Mutations in a minibinder against a cyanobacterial RelE/ParE family toxin

The binder covered a mixed surface on a type II toxin-antitoxin system RelE/ParE family toxin from Cyanophyceae. Strands and nearby loops offered small nonpolar side chains and exposed backbone, while adjacent helices offered a nonpolar patch edged with polar and charged groups. The binder, 76 residues long, met this surface with two helices.

Target sequence: MTGSQKCLKVPTRNFERWLKRLIKRYKGSGNKQAFQMFISQLIDNLCIDPRPSNSALEPIPGKMTLPQELEFRKLRFAMPGLRGASGQGRLMYLINSVQNPIIIILVWIYTHEEFEGRPDEKSLQAALQDAINSLPGETDSSDNNGSSRQI

Starting binder: KKKKKKKKKKKKKKKESKRLFEKIYEKSFREFKRNLKKIKKYSKKGLTKEEEEEEEDVLDTIIFYFLLFRDFFLSQ

Here is the predicted structure of the unmutated complex.
């Protein structure tokens, strides 16, 4: 069942790095692919319902502010076939639902084996700032400074 | 006045959203193609353990990008 919802999914480099670590917990290509399909489905579901009951607002690190259109959230999920701390999955994401299509920025994915609470404040601040800075609106276009040619 | 200003703001926001979509799409497609090129590197026999791990990372990346953007890729 293809959930072809109109939604922009933006994986950050930090999210990709930490997802890769989780994929490696599964042995064999079949198990790895099943896990990746599971995560892809979680993200598709967020496109349908960005604020599901297993998601909550996540406190912003104290030394930063977010653009008003962005909302920081954490989704709780169970890692397939894992128990204890390593089965307690968390997906941190930013949403912009004031436009169409909505934008979901994937910031971090981890389990309680890596972080009992959440990633440290400084690392989280850096990941969020990088996620915000990767959006083109900050470095766009409407400023014409003549050095626009970059390859 | 107020209606004209609101319409101009909406048009600028739509232009910015289209540029965002194009940048994300182009980046994702570029990453997908880059990883496809990498996989040819590992088609040989006698890979070291390190090379086997690198191949797995590349395959995982290819599969995840395909799953994440499958509706776009399938509409090509």
């Amino acid at each position: 069942m293809t959930g072809s919802q109109k939604c922009l999914k933006v994986p950050t480099r930090n999210f990709e790095r930490w997802l890769k670590r989780l994929i490696k917990r599964y042995k064999g290509s079949g198990n790895k692919q099943a896990f990746q399909m599971f995560i892809s489905q979680l993200i598709d579901n967020l496109c349908i319902d960005p604020r599901p009951s297993n998601s909550a607002l996540e406190p912003i690190p104290g030394k930063m502010t977010l653009p008003q259109e962005l909302e920081f959230r954490k989704l709780r999920f169970a890692m397939p076939g894992l128990r204890g701390a390593s089965g307690q999955g968390r997906l941190m994401y930013l949403i912009n639902s004031v436009q169409n299509p909505i934008i979901i920025i994937l910031v971090w994915i981890y389990t309680h084996e890596e972080f009992e609470g959440r990633p440290d404040e400084k690392s989280l601040q850096a990941a969020l700032q990088d996620a915000i800075n990767s959006l083109p609106g900050e470095t766009d276009s409407s400023d014409n400074n003549g050095s626009s040619r970059q390859i | 006045k107020k209606k004209k200003k609101k319409k101009k703001k909406k048009k600028k926001k739509k232009k910015e959203s289209k540029r965002l979509f194009e940048k994300i799409y182009e980046k994702s497609f570029r990453e997908f193609k880059r990883n496809l090129k990498k996989i040819k590197k590992y088609s040989k026999k006698g890979l070291t353990k390190e090379e086997e791990e690198e191949e797995e990372d590349v395959l995982d990346t290819i599969i995840f990008y395909f799953l994440l953007f499958r509706d776009f890729f399938l509409s090509q």

Every structure and effect described here came from computation, and none was confirmed by experiment. Mutated positions always belong to the binder, and each mutant was compared with its parent, the best design up to that point.

At the start, the binder's first helix laid L20, F21 and I24 against the target's L8. On the second helix, F64 rested on the target's F15, L19 and I39, with L67 and L68 making further contacts alongside.

Changing L to W at position 20, R to L at 70 and D to L at 71 made the binder far less sticky in prediction. No reliable pose emerged. The binder's L20 had touched the target's L8, I103 and P136, and R70 had bonded to the target's S40 and D44. Added bulk or lost polar pairing could have been responsible.

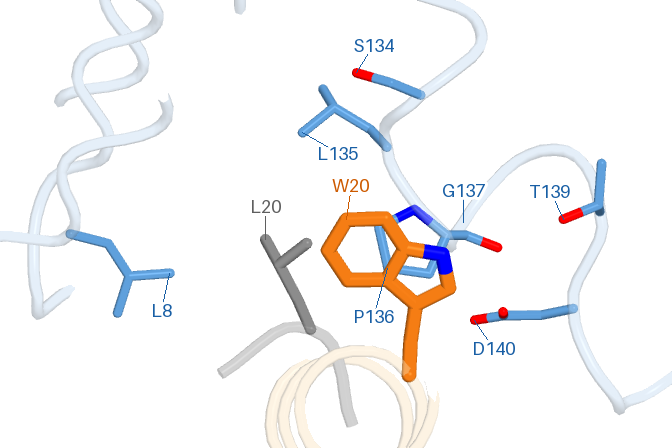
L to W at position 20, overlaid on the parent's pose near target L8, L135 and P136, with the old side chain gray, the new one orange and target residues blue. In every panel, a dashed line is a polar contact in that particular model; the text counts only contacts that most of the models share.

With I to F at position 63, the modelled bond with the target was stronger, and this mutant became the parent. Isoleucine had lain against the target's Q33 and Q36. The ring kept both and reached M37, probably covering more of that helix face.

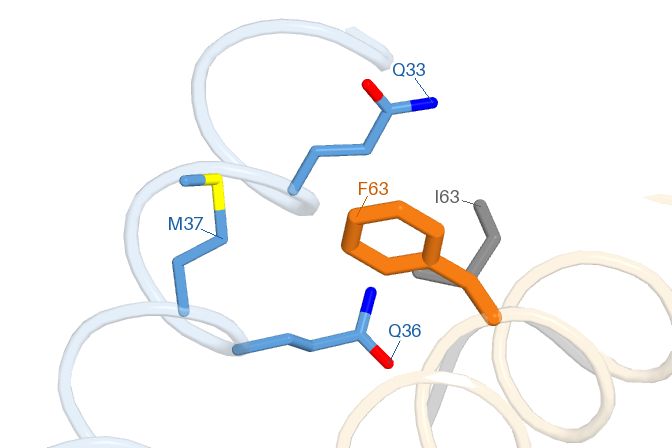
I to F at position 63, with target Q33, Q36 and M37.

L to F at position 20, I to L at 24 and L to P at 67 gave a far worse predicted binder, with no dependable pose. The binder's L67 had sat on the target's Q36, M37 and S40. Proline tends to break helices and was a plausible culprit, though it was not tested alone.

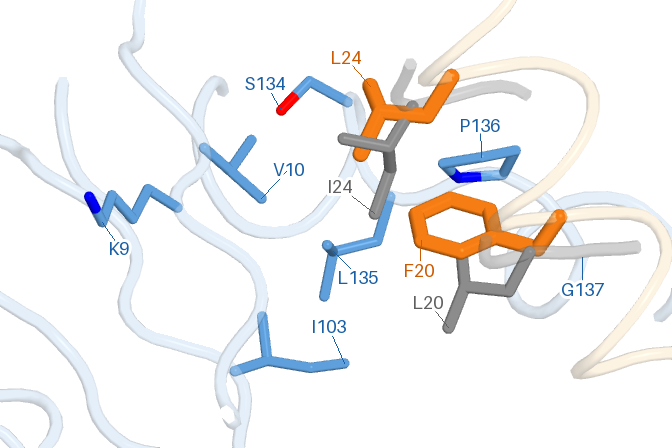
I to L at position 24 and L to F at 20, overlaid on the parent's pose near target V10, I103 and P136.

The mutant with I to R at position 24 and L to M at 68 was expected to bind far worse. Arginine left the target's L8, V10 and P136 for L135 and the backbone of S134. Methionine kept leucine's packing partners but lost the backbone hydrogen bond with the target's K9, and the pose shifted. A charge probably suited the nonpolar site at 24 poorly.

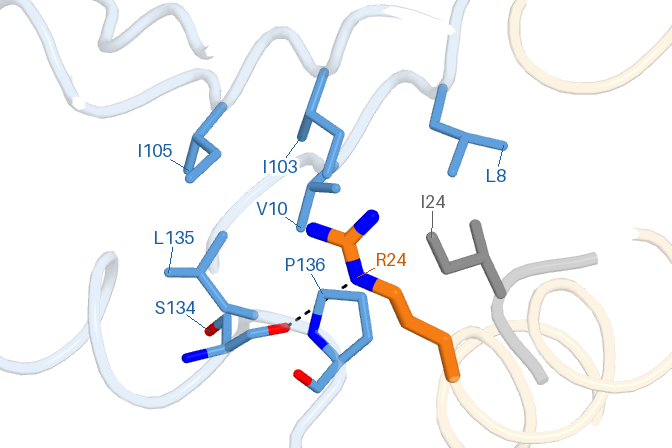
I to R at position 24, with target L8, V10, S134, L135 and P136.

L to M at position 20 with L to Y at 68 lowered the predicted stickiness. Methionine only grazed the target's P136, where leucine had packed. Tyrosine bonded to the backbone of the target's K9 but lost I43, and the binder's F64 lost the target's Q36 and I39, suggesting a disturbed fit along the second helix.

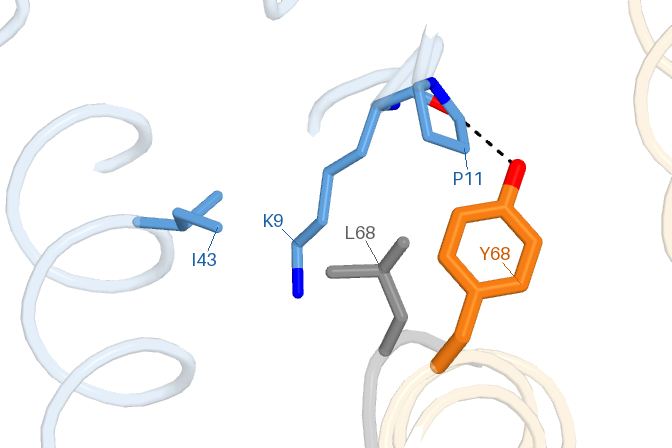
L to Y at position 68, with target K9, P11 and I43.

With F to W at position 21 and F to I at 64, the computed bond was weaker. Tryptophan kept the target's L8 but lost P101. Isoleucine gave up the target's F15, Q36 and I39, lying instead on E16, L19 and K20 as the binder moved. New salt bridges elsewhere apparently did not compensate.

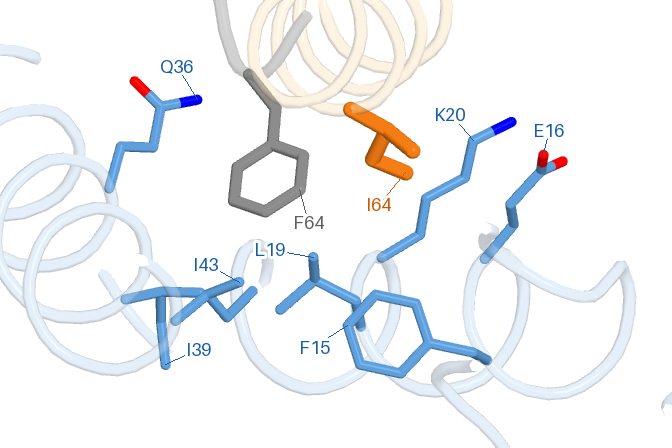
F to I at position 64, with target F15, E16, L19, K20 and I39.

F to Q at position 21, E to R at 31 and D to N at 60 made a better predicted binder, and all were carried forward. Glutamine still touched the target's L8, and asparagine still touched I23. Where glutamate had made no steady contact, arginine formed a salt bridge with the target's E16 and a hydrogen bond to the P11 backbone, despite the like charge of R13 nearby. The charge reversal may have helped, but was not isolated.

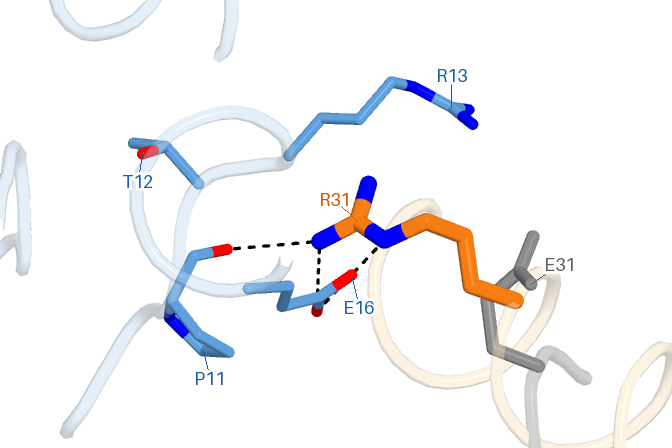
E to R at position 31, with target P11, R13 and E16.

The mutant with R to Y at position 31, F to Q at 64 and Y to K at 65 was predicted to bind far worse and found no convincing pose. It replaced both binder residues bonded to the target's E16 and put a polar amide where a ring had covered F15, L19 and I39. Any of these could have mattered.

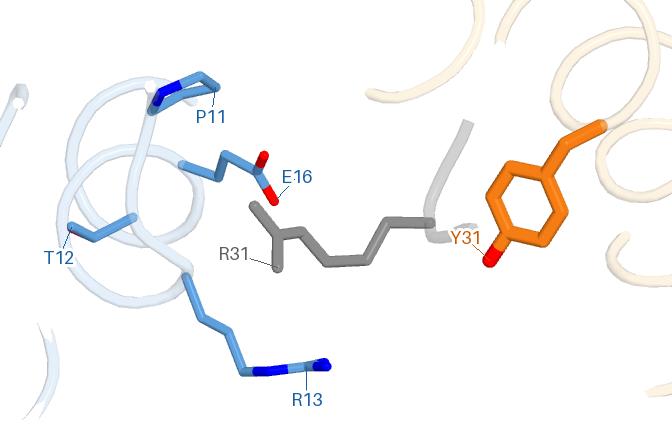
R to Y at position 31, overlaid on the parent's pose near target P11, R13 and E16.

E to D at position 56 left the modelled stickiness about the same, and the parent was kept. The shorter side chain only brushed the target's K32, so glutamate's packing there probably contributed little.

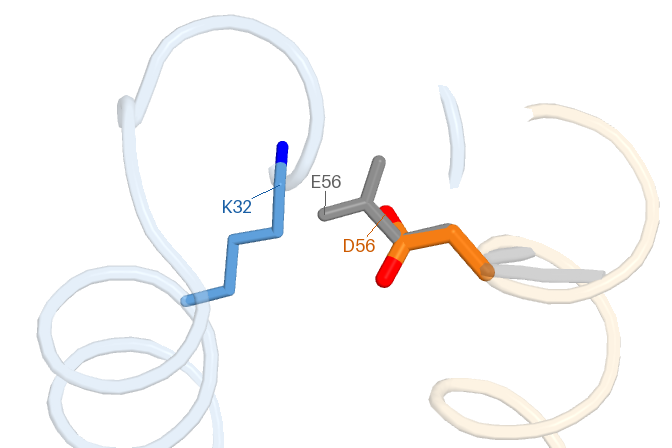
E to D at position 56, with target K32.

With S to Y at position 28 and F to Y at 32, the predicted bond was stronger, and the pair entered the parent. Serine had touched only the target's P11, whereas tyrosine covered V10 and P11 and hydrogen-bonded to the P11 backbone, a bond the binder's R31 gave up. Position 32 made no steady contact either way, so 28 was the likelier contributor.

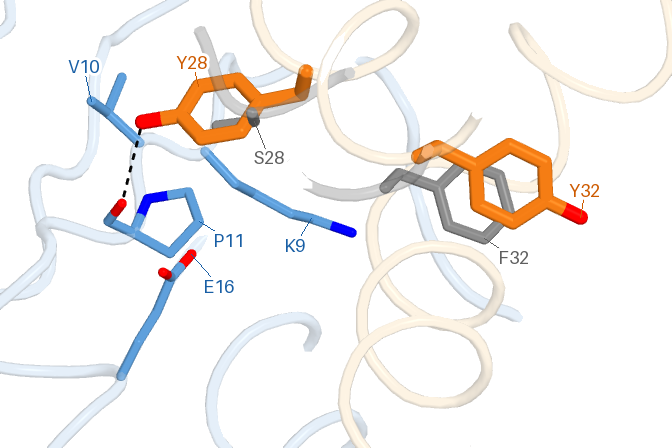
S to Y at position 28 and F to Y at 32, with target K9, V10, P11 and E16.

R to K at position 30, N to A at 35 and E to D at 54 brought essentially no change in predicted binding and were not kept. None of these positions touched the target steadily, before or after.

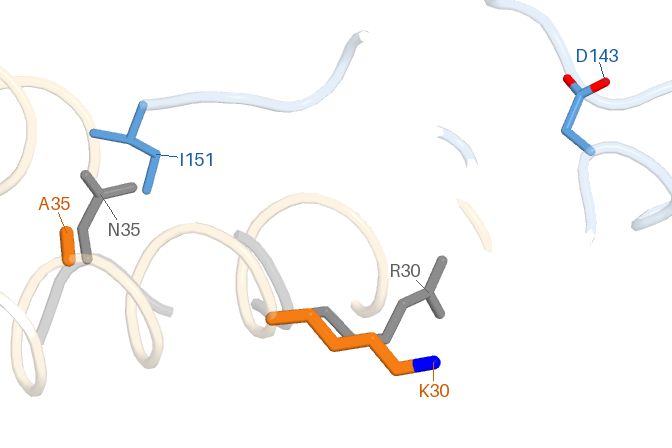
R to K at position 30 and N to A at 35, with target D143 and I151.

The mutant with F to M at position 63, F to W at 64 and L to V at 67 was expected to bind about equally, and the parent stood. Methionine and valine both lost the target's M37, while tryptophan retained F15, L19 and I39 and added I43. Gains and losses may have cancelled, with all these positions still nonpolar.

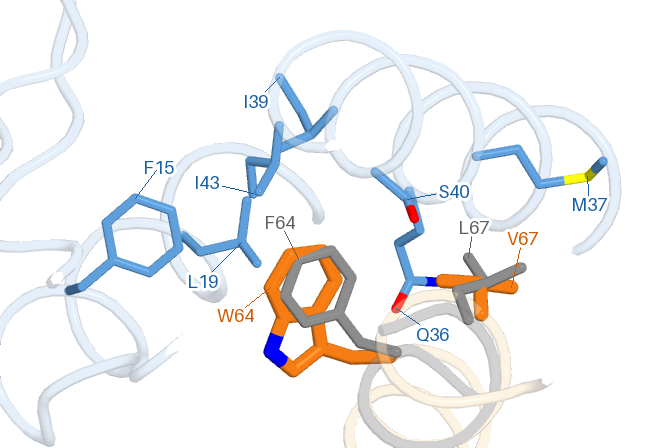
F to W at position 64 and L to V at 67, with target F15, L19, Q36, I39, S40 and I43.

T to I at position 61 made the binder far less sticky in the model. Threonine had hardly reached the target's K20, but isoleucine pressed against both E16 and K20. The binder's Y65 lost its packing on E16, and its N60 lost the target's Q36. A larger nonpolar group probably crowded this charged edge.

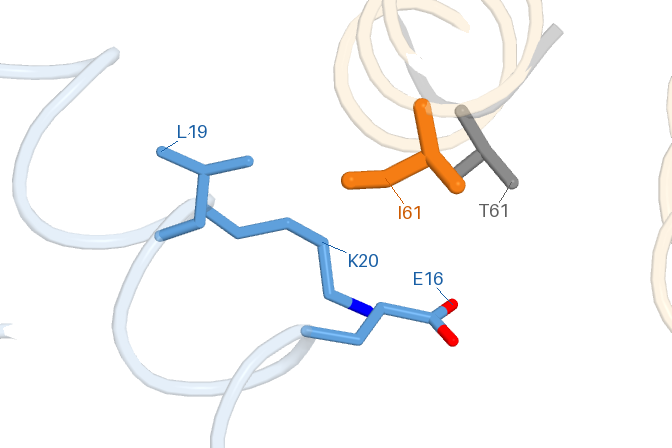
T to I at position 61, with target E16, L19 and K20.

With I to L at position 24, the computed bond was weaker. Leucine touched the same target residues, L8, V10 and P136, although the binder's Y28 slipped off V10. Side-chain shape seemed to matter, but the contacts explained little.

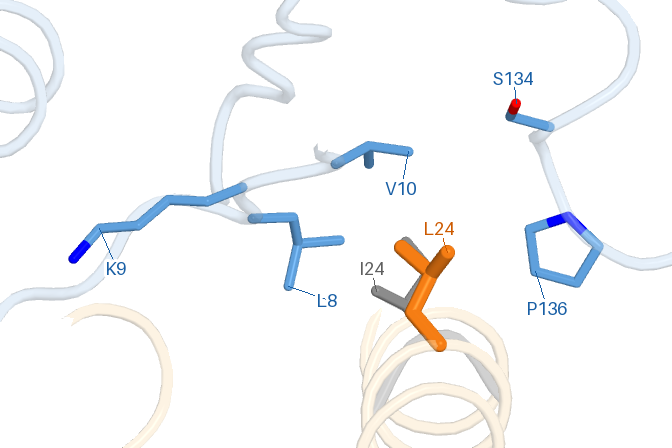
I to L at position 24, with target L8, V10 and P136.

L to K at position 59 left predicted binding essentially unchanged and was not adopted. Neither side chain made steady target contact, which probably explained why the charge was tolerated.

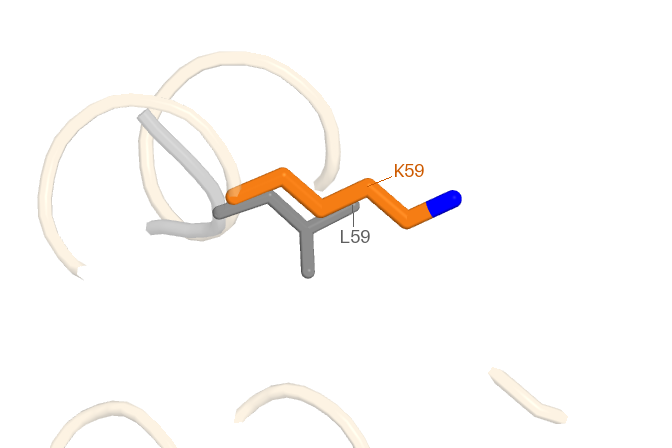
L to K at position 59, with no target residue close enough to be drawn.

The mutant with S to N at position 17, I to M at 24 and R to Q at 34 was predicted to bind worse. Asparagine preserved serine's hydrogen bond to the backbone of the target's N100, and position 34 stayed out of contact. Methionine added the target's L135, but the pose shifted and the binder's Y28 again lost the target's V10.

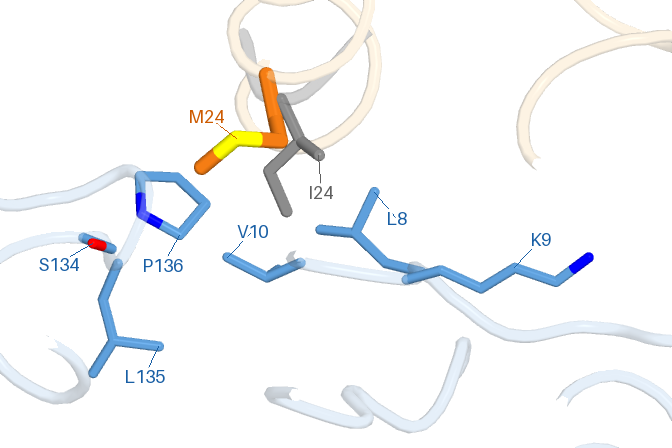
I to M at position 24, with target L8, V10, L135 and P136.

L to D at position 20, F to L at 63 and Y to Q at 65 reduced the modelled stickiness. Aspartate put a charge against the target's P136, leucine fell short of M37, and glutamine lost tyrosine's hydrogen bond and packing with E16. The binder shifted, and the loss could not be assigned to one mutation.

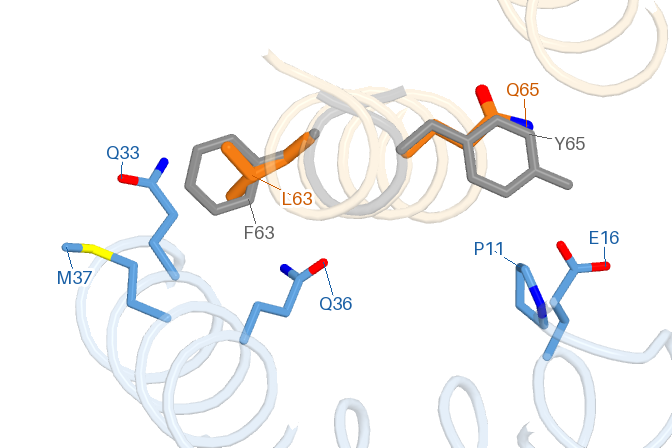
F to L at position 63 and Y to Q at 65, with target E16, Q33, Q36 and M37.

With K to E at position 13 and I to L at 24, the predicted bond was weaker. Position 13 had no steady contact in either form, and leucine again kept isoleucine's partners. The result matched that of the leucine mutation alone.

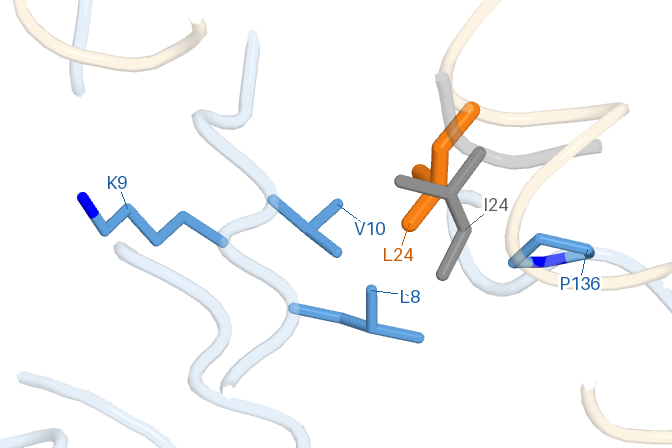
I to L at position 24, with target L8, K9, V10 and P136.

The best design overall was the mutant that introduced tyrosines at 28 and 32, and it also carried Q21, R31, N60 and F63. It was predicted to bind far better than the start, with a confidently modelled interface.

Final binder: KKKKKKKKKKKKKKKESKRLQEKIYEKYFRRYKRNLKKIKKYSKKGLTKEEEEEEEDVLNTIFFYFLLFRDFFLSQ

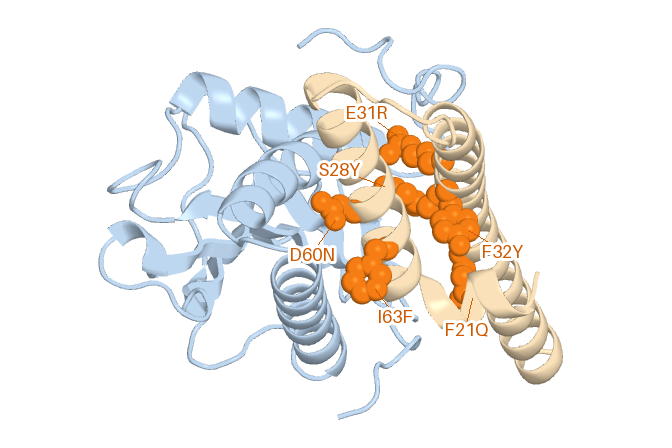
The final complex, with the target pale blue, the binder pale orange and side chains that differ from the start as orange spheres.

On the binder's first helix, the predictions favored isoleucine at 24 against the target's L8, V10 and P136, where even leucine did worse. They also favored the design with tyrosine at 28, packing on the target's V10 and P11 and bonding to the backbone. The binder's R31 came with a gain but held no steady contact in the final model.

On the second helix, they favored phenylalanine over isoleucine at 63, an aromatic ring at 64 over the target's F15, L19 and I39, and nonpolar side chains at 67 and 68. At the polar edge, the best design used Y65 against the target's E16 and N60 against Q36. The clearest things to avoid were isoleucine in place of threonine at 61 and leucine at 24. Replacing the binder's L20, Y65 or L68, or placing proline at 67, also fared badly, though only in combinations. Binder positions 30, 35, 54, 56 and 59 tolerated the changes tried.